# Fitting a minibinder to a DNA repair methyltransferase

The surface this binder covers is a patch of helices and neighbouring loops, where small alanines and glycines lie among aromatic rings, polar side chains and arginines. It belongs to methylated-DNA--[protein]-cysteine S-methyltransferase from an unclassified Chloroflexota organism.

The target sequence, possibly one domain of the protein: MNQIAQRFTRVPTRFGELVLLWTPESHRPLVREILLPTPRAAALALQLGPECESGPGEHPDLFRLVEQLAAFCAGVPVDFSLDNLDLTQCRPFHKRVLLADFAIPRGSVTTYGLLARYVGAPGAARAVGSAMANNPFPLVIPCHRTIGSDGRLRGFGGGLPMKRSLLEMEGIELSPAGRVVNPRWYYLG

The starting minibinder, 67 residues long: MRRRYSRADYEAAFEFTGSPNADPNSPEFEAAERVIARYVLREIGPEYARIYLEIWGEEYFLRLLRE

Here is the predicted structure of the unmutated complex.
């Protein structure tokens, strides 16, 4: 098999256009990355060109994911599946962190430190932060639900205004100073 | 000239800092974090480096780059 042509699919949302990077496999799409609406995402779509663009209707699994992402960004609770995501690109620690983050329910948050303890790496809050910064599947793996122990949002690939909006859509209150108020902590114990 | 780190160097450092046996107060842990910080800035780019600055803390991240 020669280099499988990288495909992309656009997903319009209230935050701008997501770009799904995926490759066809023998019987289903394999999503390599979900790009948040950033100049990088727009530049990559332009670089790949229209020959690489596919509509969501080409595959039922792709159509379902596109509809779920659009609904999620509109504030609808969605039960995502990992079935079409290429997690093999993630090394073991990275994958452990992403899978633990995937389990964080809507309306809850955790901290980088709590998540680090949960995955068996106490004291590795910055390593968890690295894993979140390199999350290839934001929204589906809800890295926006991981915040600082002081309640500050810290970083997010789509920028802090988007992280704030996502948390607020999930029923999480932030103070005017940008700290989460009365959080429901996941992985606390 | 500063050492250029490969993708493999970065991945090893990343996995080490997530190891249950890694001591976060050790010189080896800080050296691994330095590898991560320098690789992110030099090889991935400033957009991602800014995310690390925000998550890790600016003073700490910049200190790793200076050394």
């Amino acid at each position: 098999m020669n280099q499988i042509a990288q495909r992309f699919t656009r997903v319009p949302t209230r935050f701008g256009e997501l770009v799904l990077l995926w490759t066809p496999e023998s019987h289903r799409p394999l999503v390599r990355e979900i790009l948040l609406p950033t100049p990088r995402a727009a530049a990559l779509a332009l670089q790949l060109g229209p020959e690489c663009e596919s509509g969501p209707g080409e595959h039922p699994d792709l159509f379902r994911l596109v509809e779920q992402l659009a609904a999620f960004c509109a504030g609808v609770p969605v039960d995502f599946s990992l079935d079409n995501l290429d997690l093999t690109q993630c090394r073991p620690f990275h994958k452990r962190v992403l899978l633990a983050d995937f389990a964080i329910p809507r309306g809850s948050v955790t901290t980088y430190g709590l998540l680090a303890r949960y995955v068996g790496a106490p004291g590795a809050a910055r390593a968890v932060g690295s894993a979140m910064a390199n999350n290839p599947f934001p929204l589906v793996i809800p890295c926006h639900r991981t915040i600082g122990s002081d309640g500050r949002l810290r970083g997010f690939g789509g920028g802090l205004p988007m992280k704030r909006s996502l948390l607020e859509m999930e029923g999480i209150e932030l103070s005017p100073a940008g700290r989460v108020v009365n959080p429901r902590w996941y992985y606390l114990g | 000239m500063r050492r250029r780190y490969s993708r493999a160097d970065y991945e090893a450092a990343f996995e080490f800092t997530g190891s249950p046996n890694a001591d976060p107060n050790s010189p080896e842990f800080e050296a691994a974090e330095r590898v991560i910080a320098r690789y992110v800035l030099r090889e991935i780019g400033p957009e991602y480096a800014r995310i690390y600055l925000e998550i890790w803390g600016e003073e700490y991240f910049l200190r790793l780059l200076r050394e």

Every structure and binding effect here is computed rather than measured. Each variant is built on the best design so far, the baseline, and compared with it. Mutations are always in the binder.

1. How do Y48Q and I55M affect binding? Predicted binding improves greatly. The starting design has no reliable placement on the target, but this variant settles into one. On binder helix 3, Q48 hydrogen-bonds to target N134 and the backbone of A133, while M55 rests against target Y112, G129 and G155. An amide suits those polar groups, and flexible methionine may mould itself to the glycine-rich surface. Neither mutation can be credited alone, and both carry forward.

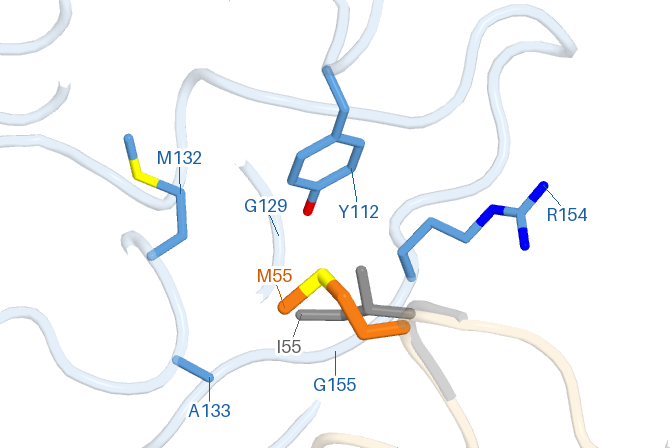
I55M beside target Y112, G129 and G155, with the old side chain in gray, the new one in orange and target residues in blue. Dashes in these pictures mark polar contacts in a single prediction; the description keeps to bonds found in a majority of the models.

2. Is the variant with F14W and E54R a stronger binder? No, it is predicted to be far weaker, with no dependable pose. In the baseline, F14 on helix 1 nestles against target F93, H94, S130 and A131, while E54 on helix 3 grazes target R154, G155 and L160. Tryptophan may be too bulky, or arginine may repel R154.

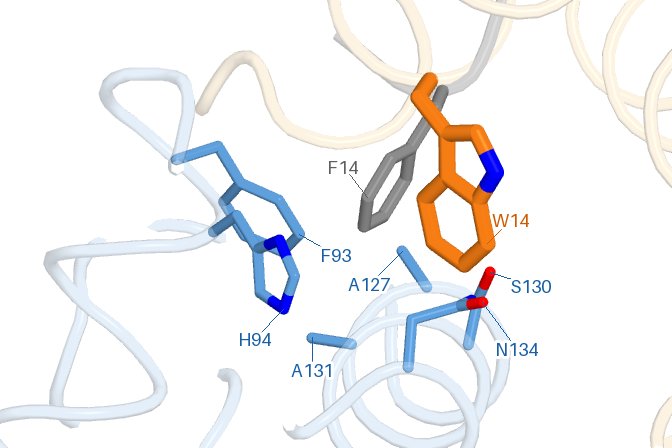
F14W, laid onto the earlier design's pose, with target F93, H94, S130 and A131.

3. True or false: E47T with E54K binds less tightly than the baseline? True, and by a wide predicted margin. Both helix 3 glutamates only skim the target, E47 near its R40 and E54 near its R154, yet the variant has no settled position. Removing negative charges and adding a positive one beside these arginines may be the cost.

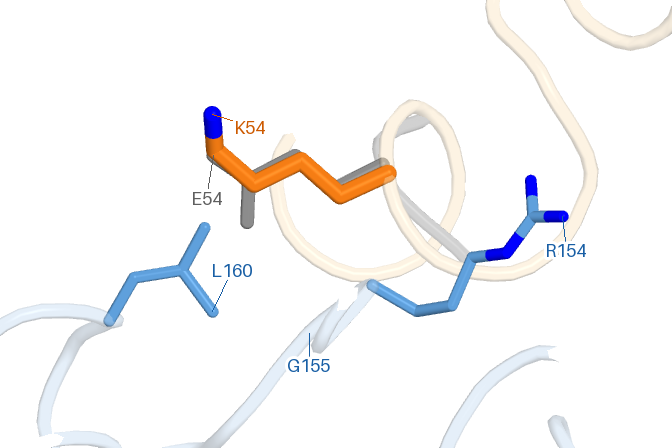
E54K beside target R154, G155 and L160.

4. What happens to binding with T17S and Y60A? It is expected to get much weaker. T17 on helix 1 only brushes target A124 and A127, whereas Y60 on helix 4 lies against target R126. With both shortened, the binder's placement becomes uncertain. Losing the ring beside the arginine is a plausible cause, though T17S may contribute.

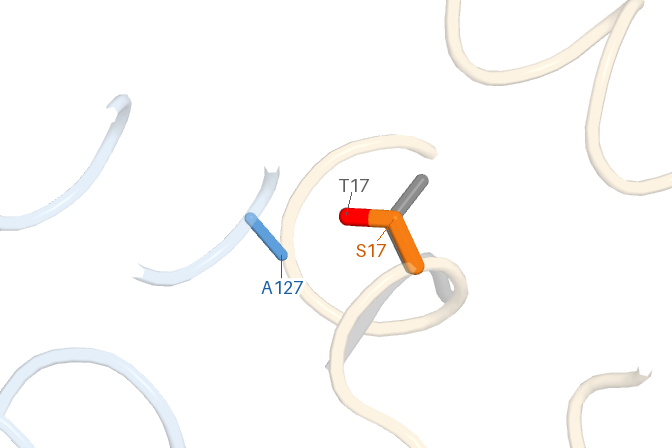
T17S beside target A127.

5. Does E54L bring about stronger binding? No, modelled binding weakens. Leucine keeps glutamate's faint contacts with target R154 and G155 but loses the one with L160. This edge of the interface may prefer a polar side chain, although such light contacts explain little.

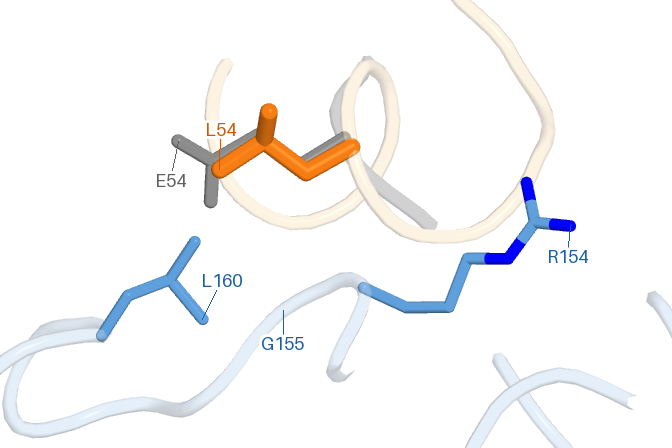
E54L with target R154, G155 and L160.

6. What is the effect of F29W with M55Y? Predicted binding suffers badly. W29 on helix 2 presses on target A124, which F29 hardly reaches. Y55 adds contacts with target M132, A133 and F156, plus hydrogen bonds to R154 and G155. Elsewhere, however, binder F14 loses its packing against target F93, and target S130 hydrogen-bonds to binder W56 in place of Y52. The larger rings may gain local contacts by disturbing the wider fit.

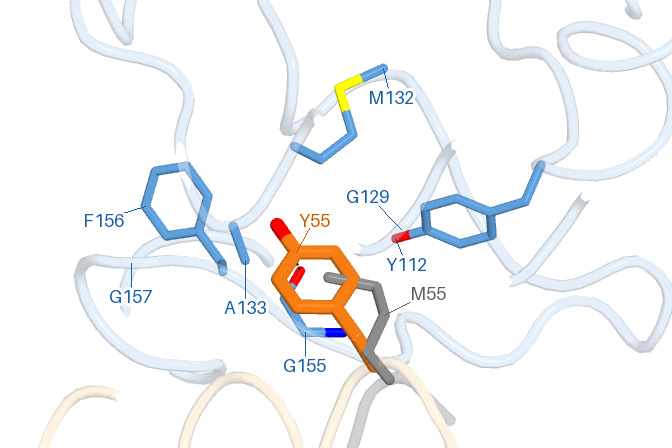
M55Y among target Y112, G129, M132, A133, G155 and F156.

7. Do P24L and W56N make a stronger binder? No, the prediction is for a much weaker one, without a trustworthy pose. Baseline P24 sits in a loop against target G123. W56 on helix 3 leans on target R126 and hydrogen-bonds to its backbone. Asparagine is probably too short to do both jobs, and replacing proline may loosen the loop.

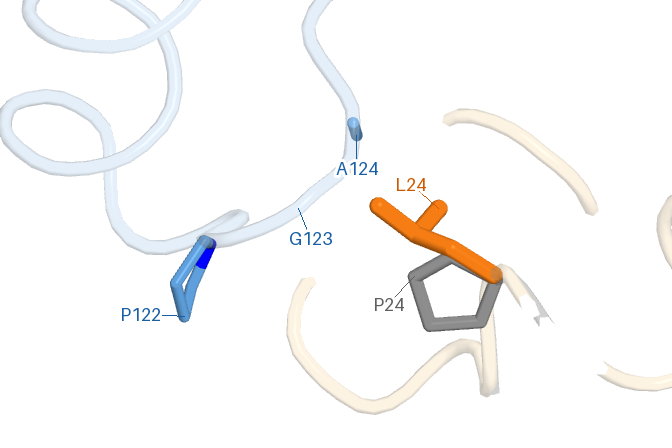
P24L, laid onto the earlier design's pose, with target P122, G123 and A124.

8. True or false: the F29Y variant binds less tightly than the baseline? False, it is predicted to bind more tightly. F29 on helix 2 just reaches target A124, and tyrosine lightly touches both A124 and A127. Its hydroxyl may suit a partly exposed position, but the contacts alone hardly account for the gain. F29Y joins the baseline.

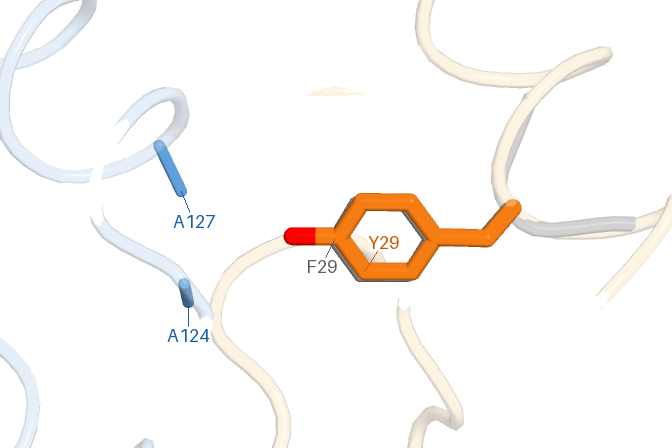
F29Y beside target A124 and A127.

9. What happens if we go with I51F and M55I? Computed binding gets weaker. On helix 3, I51 contacts target A133, and phenylalanine extends that reach to G155, F156 and G157. Meanwhile I55 keeps target Y112, G129 and G155 but loses A133, which methionine touches in this baseline. The ring may crowd the target loop, or the lost contact may matter.

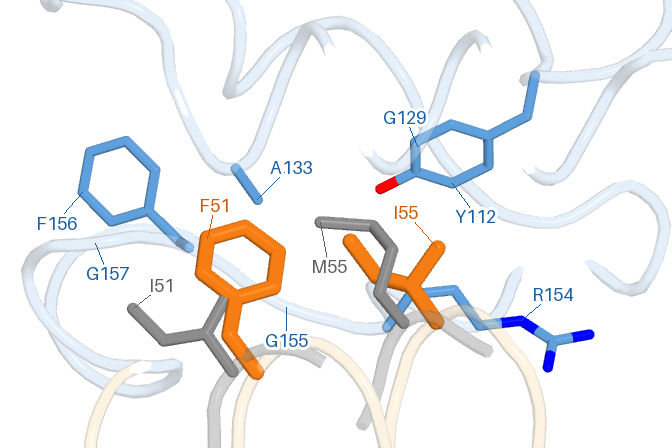
I51F and M55I with target Y112, G129, A133 and G155 to G157.

10. Does W56Q lead to tighter binding than the baseline's? No, predicted binding falls sharply, and no convincing pose remains. This single mutation removes the tryptophan that both packs against target R126 and bonds to its backbone. Glutamine can also donate a hydrogen bond, so the broad, rigid ring is probably what both it and asparagine lack.

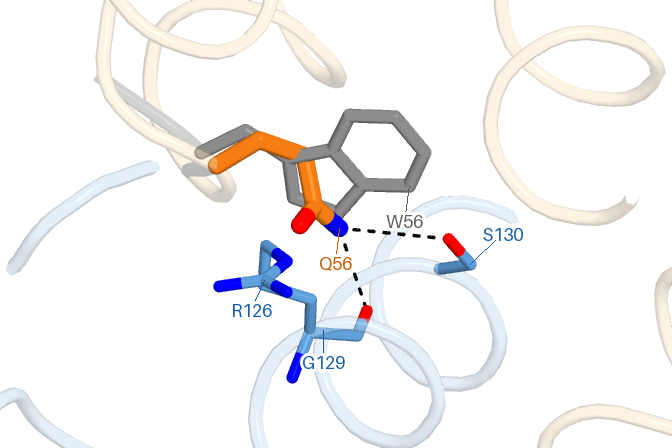
W56Q beside target R126, G129 and S130.

11. How does binding respond to P24Q and Y60E? It suffers heavily in the prediction. Q24 preserves proline's contact with target G123 and adds a hydrogen bond to the backbone of P122. E60 stays against target R126, as tyrosine does, and forms a salt bridge with it. But target S130 again trades binder Y52 for W56 as its hydrogen-bond partner, suggesting an unfavourable shift.

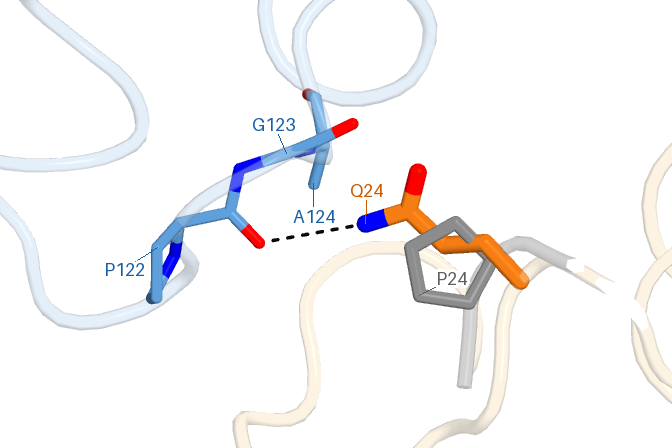
P24Q with target P122, G123 and A124.

12. Is the variant with Y60E alone a stronger binder? No, it is computed to be far weaker, so this mutation does harm without P24Q. The salt bridge to target R126 forms again, and binder Y52 again yields target S130 to W56. Tyrosine's flat face may hold the arginine and its surroundings in an arrangement that a complementary charge cannot maintain.

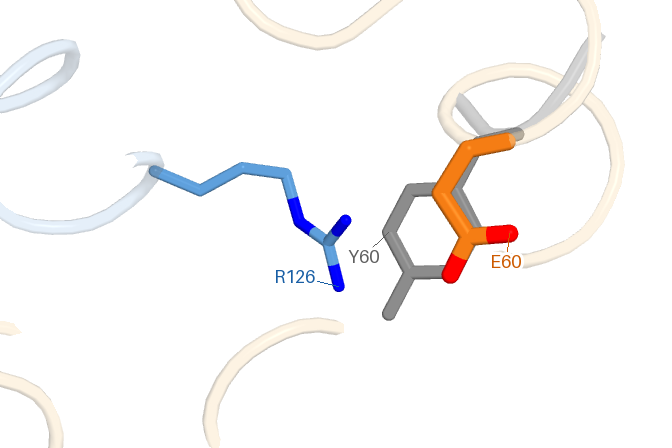
Y60E beside target R126.

13. True or false: A8E with Y10F loosens binding? False, predicted binding tightens. On helix 1, A8 has no steady target contact, while E8 brushes target R91, where opposite charges may help. F10 gives up tyrosine's hydrogen bond to target N134 and now only grazes it. Binder I51 also gains packing against target G155. The two mutations cannot be separated, and both carry forward.

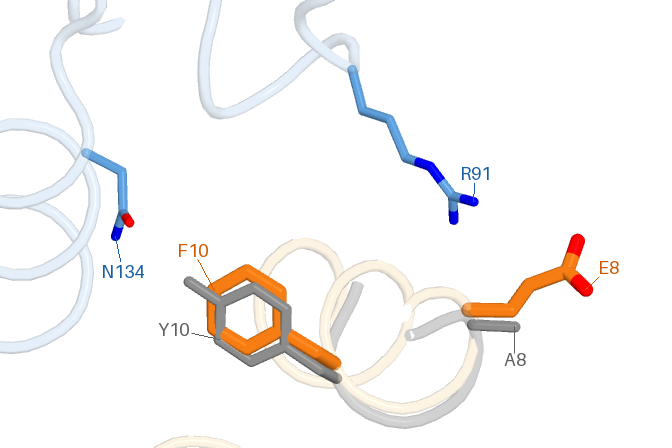
A8E and Y10F with target R91 and N134.

14. What happens to binding with E54Q and M55I? Very little, as it is predicted to stay roughly unchanged. E54 packs against target L160 in this baseline, whereas Q54 lies against G155. Isoleucine again drops methionine's contact with target A133. Both mutations may be tolerated, or their effects may cancel. The baseline stays.

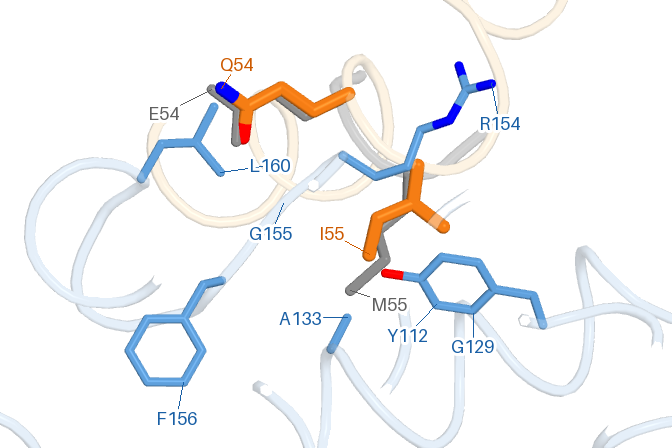
E54Q and M55I among target Y112, A133, R154, G155 and L160.

15. Do D9E and M55I bring about stronger binding? No, modelled binding about matches the baseline, which is kept. Neither acid at position 9 on helix 1 makes steady target contact. I55 loses target A133, and binder E54 no longer packs against target L160. Two neutral results with M55I point toward I51F as the problem in variant 9, though the baseline differs and neither is tested alone.

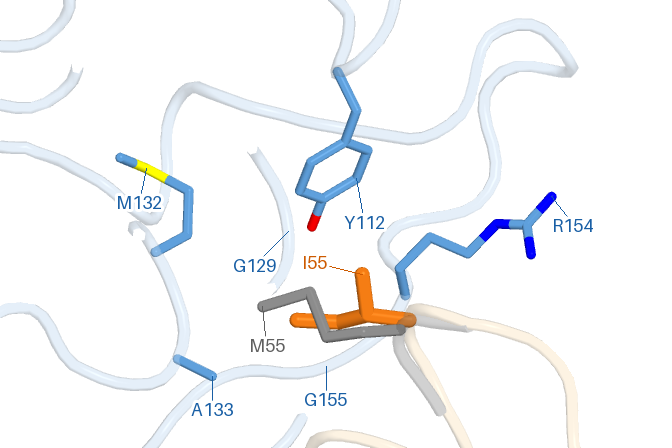
M55I with target Y112, G129, A133 and G155.

The best design overall is variant 13, which carries A8E, Y10F, F29Y, Y48Q and I55M. It has a confidently modelled interface and is predicted to bind far better than the start.

Its sequence: MRRRYSREDFEAAFEFTGSPNADPNSPEYEAAERVIARYVLREIGPEQARIYLEMWGEEYFLRLLRE

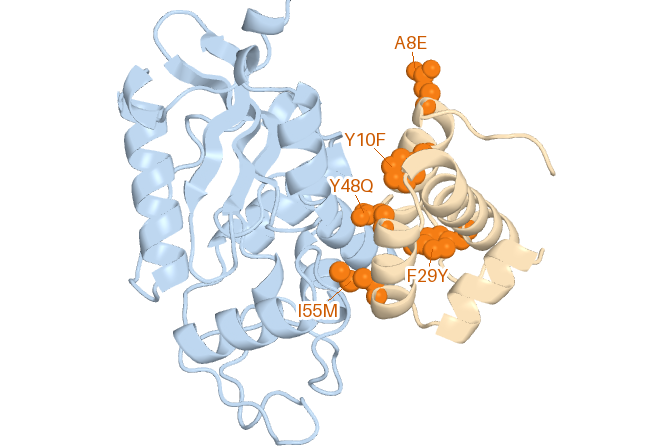
The whole final complex, with the target in pale blue, the binder in pale orange and side chains that differ from the start as orange spheres.

So what does this target want from a binder? The predictions favour an interface centred on binder helix 3. Glutamine at 48 and tyrosine at 52 supply hydrogen bonds around target S130, A133 and N134. Medium-sized hydrophobic side chains, isoleucine at 51 and methionine or perhaps isoleucine at 55, cover the surface around target A133 and G155.

On the flanks, the favoured design surrounds target R126 with the rings of W56 and Y60 and a salt bridge from E33. Binder F14 and E15 engage target F93 and H94, E11 meets target R91, and P24 rests on target G123. At the edges, the predictions prefer tyrosine at 29 and glutamate, or possibly glutamine, at 54.

They argue against trading the rings at 56 and 60 for smaller polar side chains, and against leucine at 54. Larger rings at 14, 51 or 55 and positive charge at 54 also look risky, though that evidence comes from paired mutations. Added contacts are no guarantee of progress: variants that gain them while losing the bond from binder Y52 to target S130 are all predicted to bind far more weakly.